# Mutating a minibinder against an Anaerofustis PAS domain-containing protein

The target was a PAS domain-containing protein from Anaerofustis.

Target sequence: MDLNVVFKGIVEDLDNPVCFVNMEHIITYLNKSAMKRYAHRGGEKLIGQSLFNCHNENSKKLTLEYIDKLINNDDLNEICIGHNDKHKETNYIVAVRDDNKKMIGYYERHEADK

Starting minibinder: GLIVYEFELLESGKVELAVYEAEIPEGNVKSKIISLEEAKKLIKEVLEEAKKKGNKVEIFSFENDELIISIEV

Predicted starting complex, target first:
């Protein structure tokens, strides 16, 4: 059994939206939940596009600062970036690292309010 | 970029409104509760202004209780 197929299957069906972005800041993967969550922003058309196509200058700057912190501190796995009142969740950027702790991309994580 | 208006009809008959610039994921998104009448008025105003400016508008309807208006500016 190919573990890559297993892992993709698990992530694909998670209720939590997953949007993975590489170190060139290109969106390369959206799971089913993320495609629904971001349907009004292009859905699957977001794949292959720069993350920053929809960001203003300030939000791009903040995101790059968060990513820089993750790059320069391999003890730090995620950064809280804000709260969405309507969805009642706190949003995080989570680092994805290889076996040498080198950052290879990042994804979003949503944590529901208690 | 995109400006997003999310309107959600609550069981109270009121509407939860969030207005934000599209980000992935969103940073901070504030919401407020408005009356249905205020929501209807705002929807009309938002659509009229977008038409006047020639902005592209997309409207999404979900699950009978949510309306999303996306405006490309």
């Amino acid at each position: 059994m190919d573990l890559n197929v297993v892992f993709k299957g698990i992530v694909e069906d998670l209720d939590n939206p997953v949007c993975f972005v590489n170190m060139e800041h290109i969106i390369t993967y959206l799971n089913k939940s993320a495609m629904k969550r971001y349907a009004h922003r292009g859905g699957e058309k977001l794949i292959g596009q720069s993350l920053f196509n929809c960001h203003n200058e300030n939000s791009k700057k903040l995101t790059l600062e968060y990513i820089d912190k993750l790059i320069n501190n391999d003890d730090l796995n995620e950064i809280c970036i804000g709260h969405n009142d309507k969805h009642k969740e706190t949003n995080y950027i989570v680092a994805v690292r290889d076996d040498n702790k080198k950052m290879i991309g990042y994804y979003e994580r949503h944590e529901a309010d208690k | 970029g995109l400006i997003v208006y999310e309107f959600e009809l609550l069981e109270s008959g009121k509407v939860e409104l969030a207005v934000y610039e599209a980000e992935i994921p969103e940073g901070n998104v504030k919401s407020k509760i408005i009356s249905l009448e205020e929501a209807k008025k705002l929807i009309k105003e938002v659509l009229e202004e977008a038409k006047k400016k020639g902005n592209k508008v997309e409207i999404f309807s979900f699950e009978n209780d949510e309306l999303i208006i996306s405006i490309e500016v």

Every structure and outcome here was computed, and nothing was measured.

## A22S

The A22S mutant scored level with the starting design, which remained the baseline. Binder loop residue A22 rested against the target's R41. Serine kept that contact and added a hydrogen bond to the arginine, with no evident benefit.

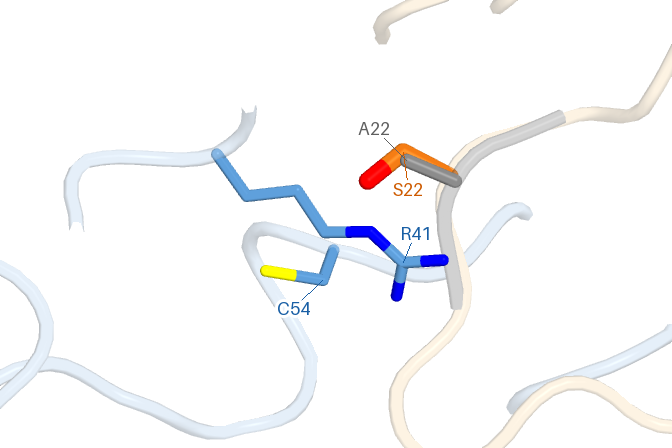
A22S, with the old side chain in gray, the new one in orange and target residues R41 and C54 in blue. Dashes in these pictures mark polar contacts in a single prediction; a bond that most other predictions lack is treated as absent in the text.

## A22I, V29N and S70Q

Combining A22I, V29N and S70Q made predicted binding far weaker. In the baseline, A22 touched target R41, the V29 backbone paired with target H83 and D85, and strand residue S70 hydrogen-bonded to the backbone of target H40. The mutant could not be placed reliably, so no single mutation could be blamed.

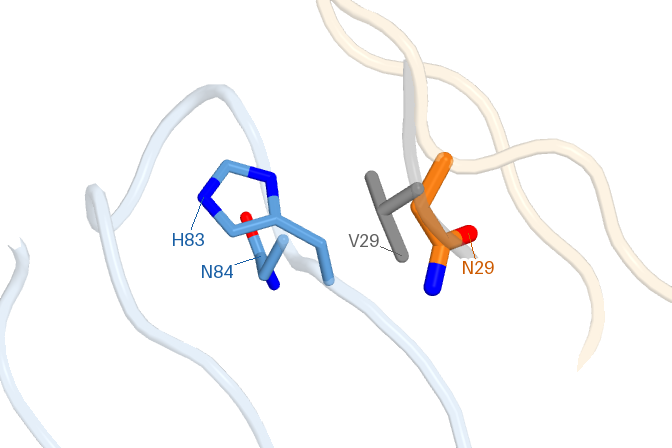
V29N beside target H83 and N84, with the mutant laid onto the baseline's pose.

## E6A, A22M and K30T

The mutant carrying E6A, A22M and K30T ranked far worse, and its position on the target was uncertain. Alanine could not keep the salt bridge from E6, in the first strand, to target K86, and methionine may have crowded target R41. Loop residue K30 had only grazed target D85.

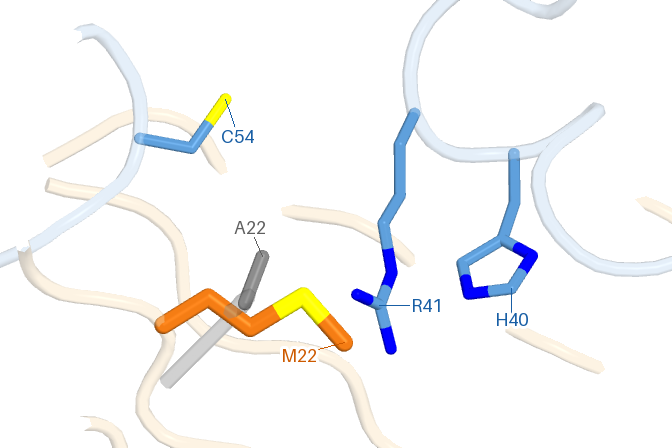
A22M superimposed on the baseline's pose, near target H40, R41 and C54.

## E26Q

E26Q was computed to be favorable and became the baseline. This loop glutamate had formed salt bridges with target R37 and R41. Glutamine hydrogen-bonded to R41 and kept the backbone bond to target N91, while neighboring P25 gained contact with target I93 and G27 lost its backbone bond to target H83. The charge was apparently dispensable, perhaps because the loop packed better without it.

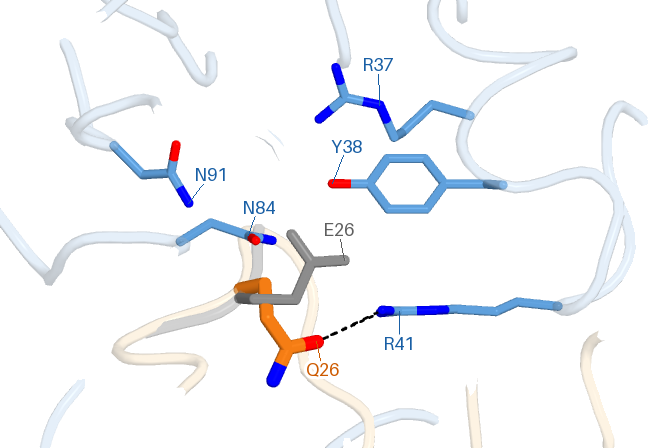
E26Q among target R37, Y38, R41, N84 and N91.

## E8D and Q26H

Together, E8D and Q26H scored far below the baseline. No dependable complex emerged to explain why. The shorter aspartate might have failed to reach target K86, the salt-bridge partner of E8, or the histidine ring might have fitted poorly where glutamine met target R41.

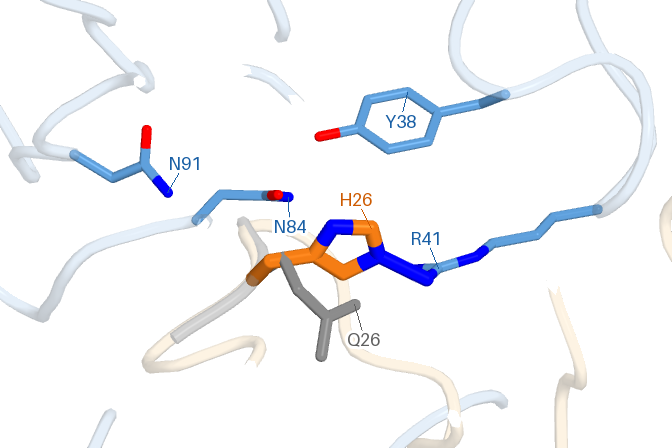
Q26H with target Y38, R41, N84 and N91.

## L67F

L67F left predicted binding essentially unchanged and was not kept. Neither side chain at this position in the binder's fifth strand touched the target consistently.

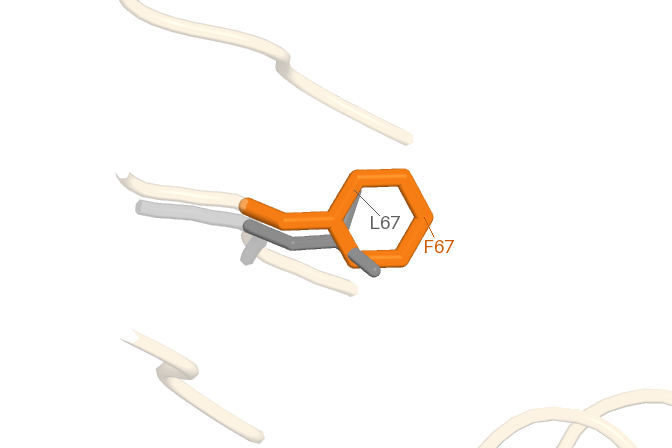
L67F, with no target residue near enough to draw.

## E23L and P25I

With E23L and P25I, the modelled interaction got weaker. In the loop, L23 lay against target Y38, R41 and C54, and I25 reached target L51, T63 and Y106 while leaving I81. However, target R41 lost its hydrogen bonds to Q26 and the backbone of position 23, along with its contact with A22. Those losses may have outweighed the new hydrophobic packing.

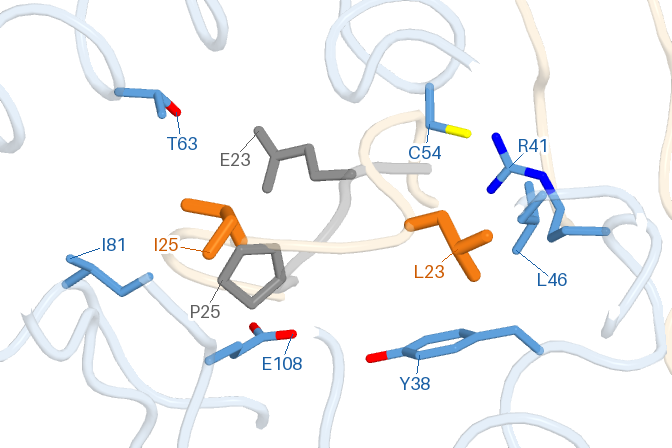
P25I and E23L amid target Y38, R41, L46, C54, T63, I81 and E108.

## Q26S

Q26S ranked worse, so glutamine stayed. Serine was possibly too short to hold the hydrogen bond to target R41, although the mutant's placement was too uncertain to confirm this.

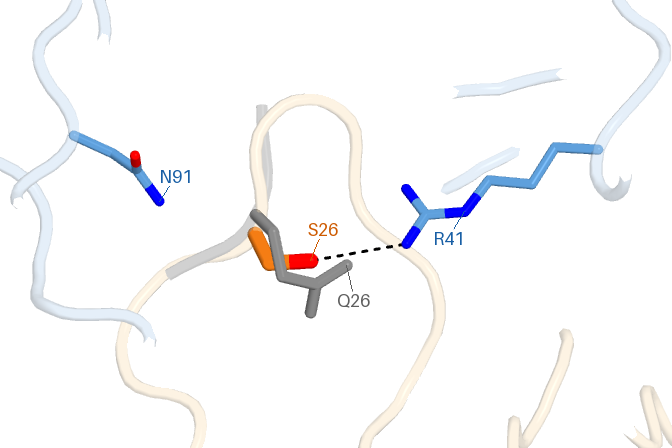
Q26S next to target R41 and N91.

## P25F, S61V and L67F

Predicted binding was stronger with P25F, S61V and L67F, and all three were carried forward. Proline had touched target I81, I93 and E108. Phenylalanine left I81 but extended to V21, L51, Y106 and Y107, a largely hydrophobic pocket suited to an aromatic ring, and its backbone hydrogen-bonded to E108.

F67 now met target H40, while V61, in the fourth strand, made no lasting contact. Binder L2 gained contacts with target C54, H55 and N56, as Y20 and A22 let go of target R41. P25F seemed the likeliest contributor, but it was not tested alone.

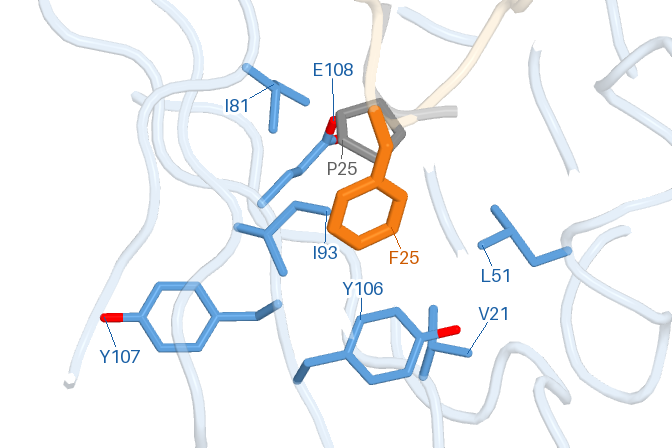
P25F surrounded by target V21, L51, I81, I93, Y106, Y107 and E108.

## E23N

E23N made no appreciable difference to the ranking and was dropped. Asparagine gave up the salt bridge to target R41 and the hydrogen bond to target H40, yet still leaned on R41 and paired with the backbone of target C54. Those lost polar interactions apparently added little overall.

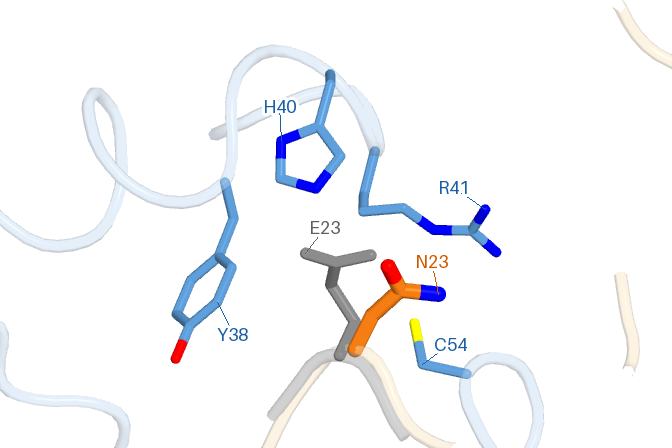
E23N alongside target Y38, H40, R41 and C54.

## Q26S beside F25

On this baseline, Q26S scored above its parent and was adopted. Glutamine had by now switched its hydrogen bond from target R41 to N84. Serine only brushed the target, but binder Y20 picked up a bond to N84, and A18 gained contact with target K86. The rearranged loop may no longer have needed a long side chain here, which would explain why the same mutation had been unfavorable earlier.

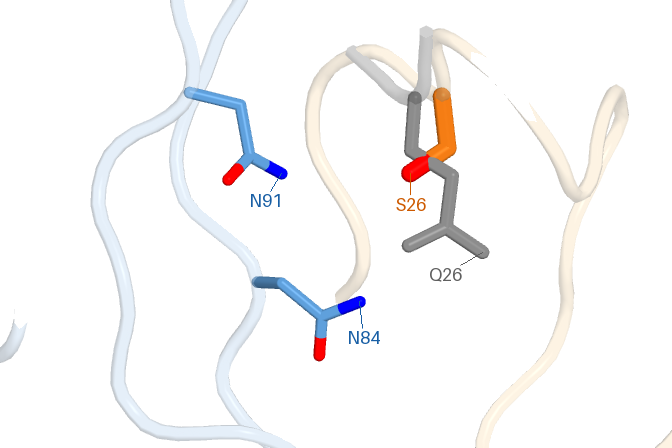
Q26S near target N84 and N91.

## E21S, F25V and F67N

The combination of E21S, F25V and F67N was computed to be highly unfavorable. Valine still touched target L51 and I93 but fell short of V21, Y106 and Y107. S21 kept its backbone bonds but lost the side-chain hydrogen bonds to target N56 and N58, whereas N67 stayed against target H40. An underfilled pocket and a thinner polar network were both plausible causes.

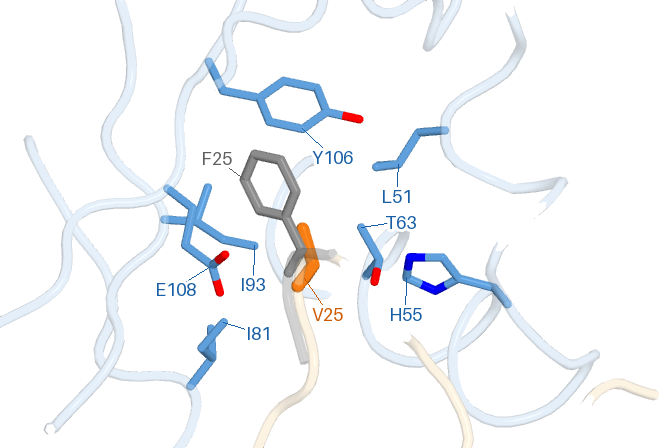
F25V with target L51, H55, T63, I81, I93, Y106 and E108.

## S12T and N55S

The modelled interaction got stronger with S12T and N55S, which entered the baseline. Neither binder loop position had a persistent target contact before or after. Elsewhere, E16 gained a salt bridge to target K88 and E8 settled against target K86, while L2 lost contacts. Any effect was presumably indirect, and the contacts offered no clear explanation.

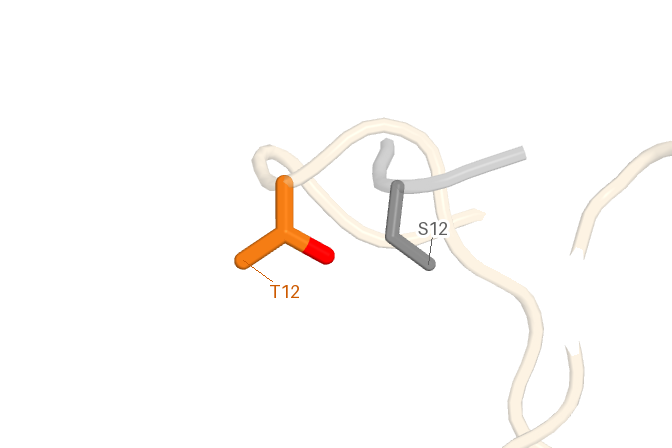
S12T, with no target residue close enough to show.

## A22S beside F25 and S26

This time A22S scored below the baseline. The alanine backbone had been hydrogen-bonded to target N56, and serine exchanged that for contact with target H55. Binder E6 and E8 also lost their packing against target K86, and the bridge from E16 to target K88 broke, suggesting a shift that spread beyond the loop.

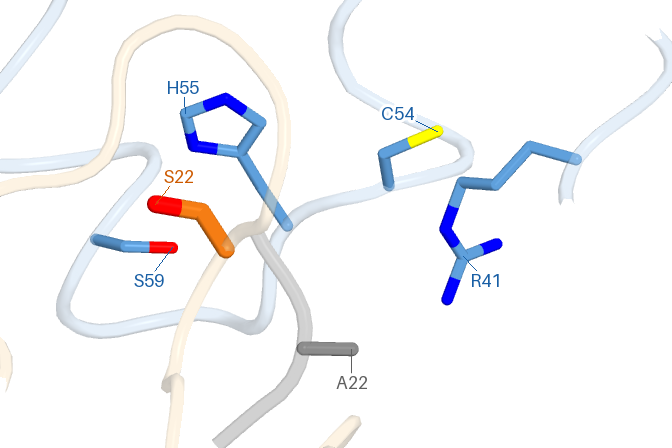
A22S near target R41, C54, H55 and S59.

## A22S, L36K and I69E

Accompanied by L36K and I69E, A22S ranked better, and the triple mutant became the baseline. Serine again gave up the backbone bonding to target N56, but now hydrogen-bonded to target H55. Neither K36, in the helix, nor E69, in the fifth strand, engaged the target steadily. Since A22S alone had been unfavorable on the same baseline, one or both of them probably helped indirectly.

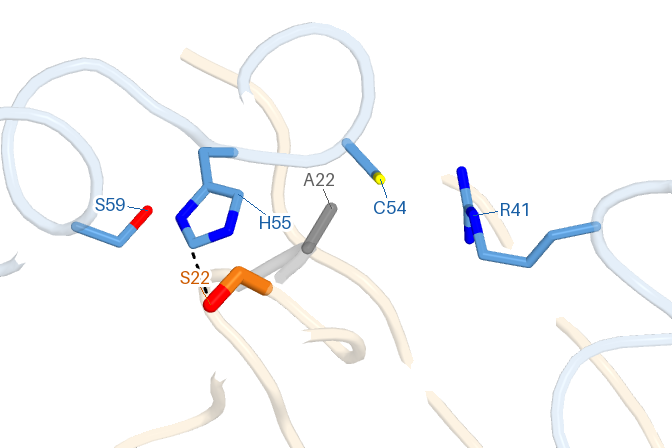
A22S in the triple mutant, with target R41, C54, H55 and S59.

## F62E and F67V

Predicted binding was much weaker after F62E and F67V. Both phenylalanines, on the fourth and fifth strands, had rested against target H40. Valine kept that contact, but E62 instead formed a salt bridge with target K86, and S22 lost its bond to target H55. The new charge pair probably could not replace the packing around H40, though the two mutations were not separated.

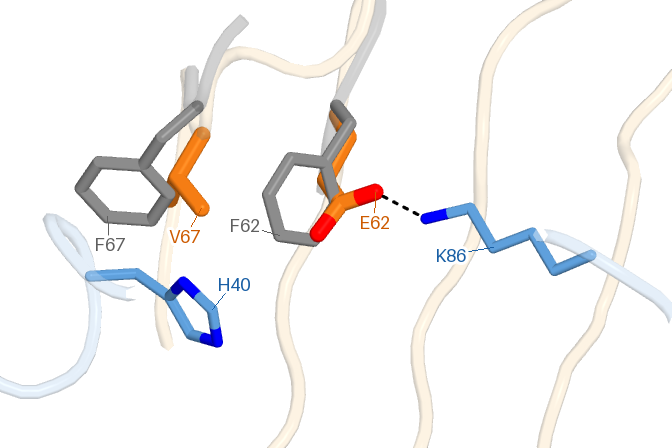
F62E and F67V with target H40 and K86.

## F67I

F67I ranked about even with the baseline, which was retained. Isoleucine preserved the contact with target H40, although binder F60 lost touch with target R41. An aromatic ring therefore seemed unnecessary at position 67.

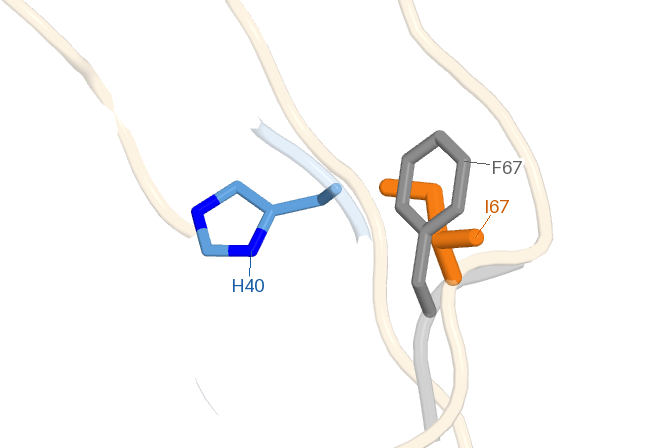
F67I beside target H40.

## The final design

The best design was the mutant that added A22S, L36K and I69E, and it ranked far better than the start. It also carried S12T, P25F, E26S (by way of glutamine), N55S, S61V and L67F, and its interface was predicted with confidence.

Final sequence: GLIVYEFELLETGKVELAVYESEIFSGNVKSKIISKEEAKKLIKEVLEEAKKKGSKVEIFVFENDEFIESIEV

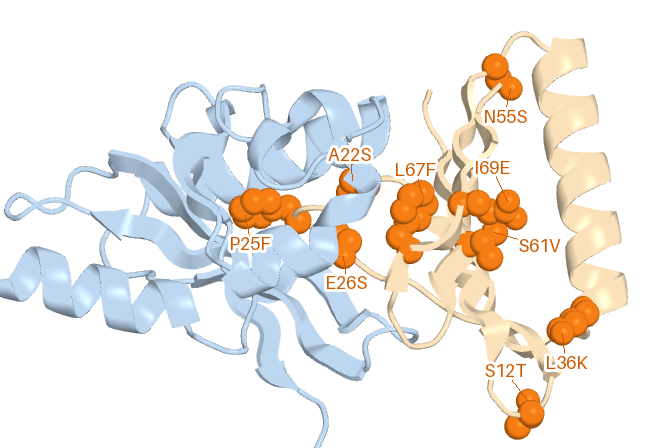
The final complex, with the target in pale blue, the binder in pale orange and the side chains that differ from the start as orange spheres.

## What this target wants from a binder

The predictions favored a loop with a hydrophobic center: I24 against target Y38, L46 and L51, and a large aromatic at position 25 in the pocket lined by target V21, I93, Y106 and Y107. Polar residues flanked it, with E21 bonding to target N56 and N58, and a small serine preferred at position 26 once F25 was present. Farther along, the V29 backbone paired with target H83 and D85.

On the binder's strands, the favored designs kept acidic E6 and E8 beside target K86, and hydrophobic residues at 60, 62 and 67 around target H40. Isoleucine sufficed at 67, and loop position 23 did not need a charge.

The predictions argued against bulky residues at 22, a smaller side chain in place of F25, a charge at 62, and trimming the glutamates at 6, 8 or 21. Each of those warnings came from combined mutations, so each remained tentative. Serine at 22 or 26 depended on the rest of the sequence and would need reassessing in any new background.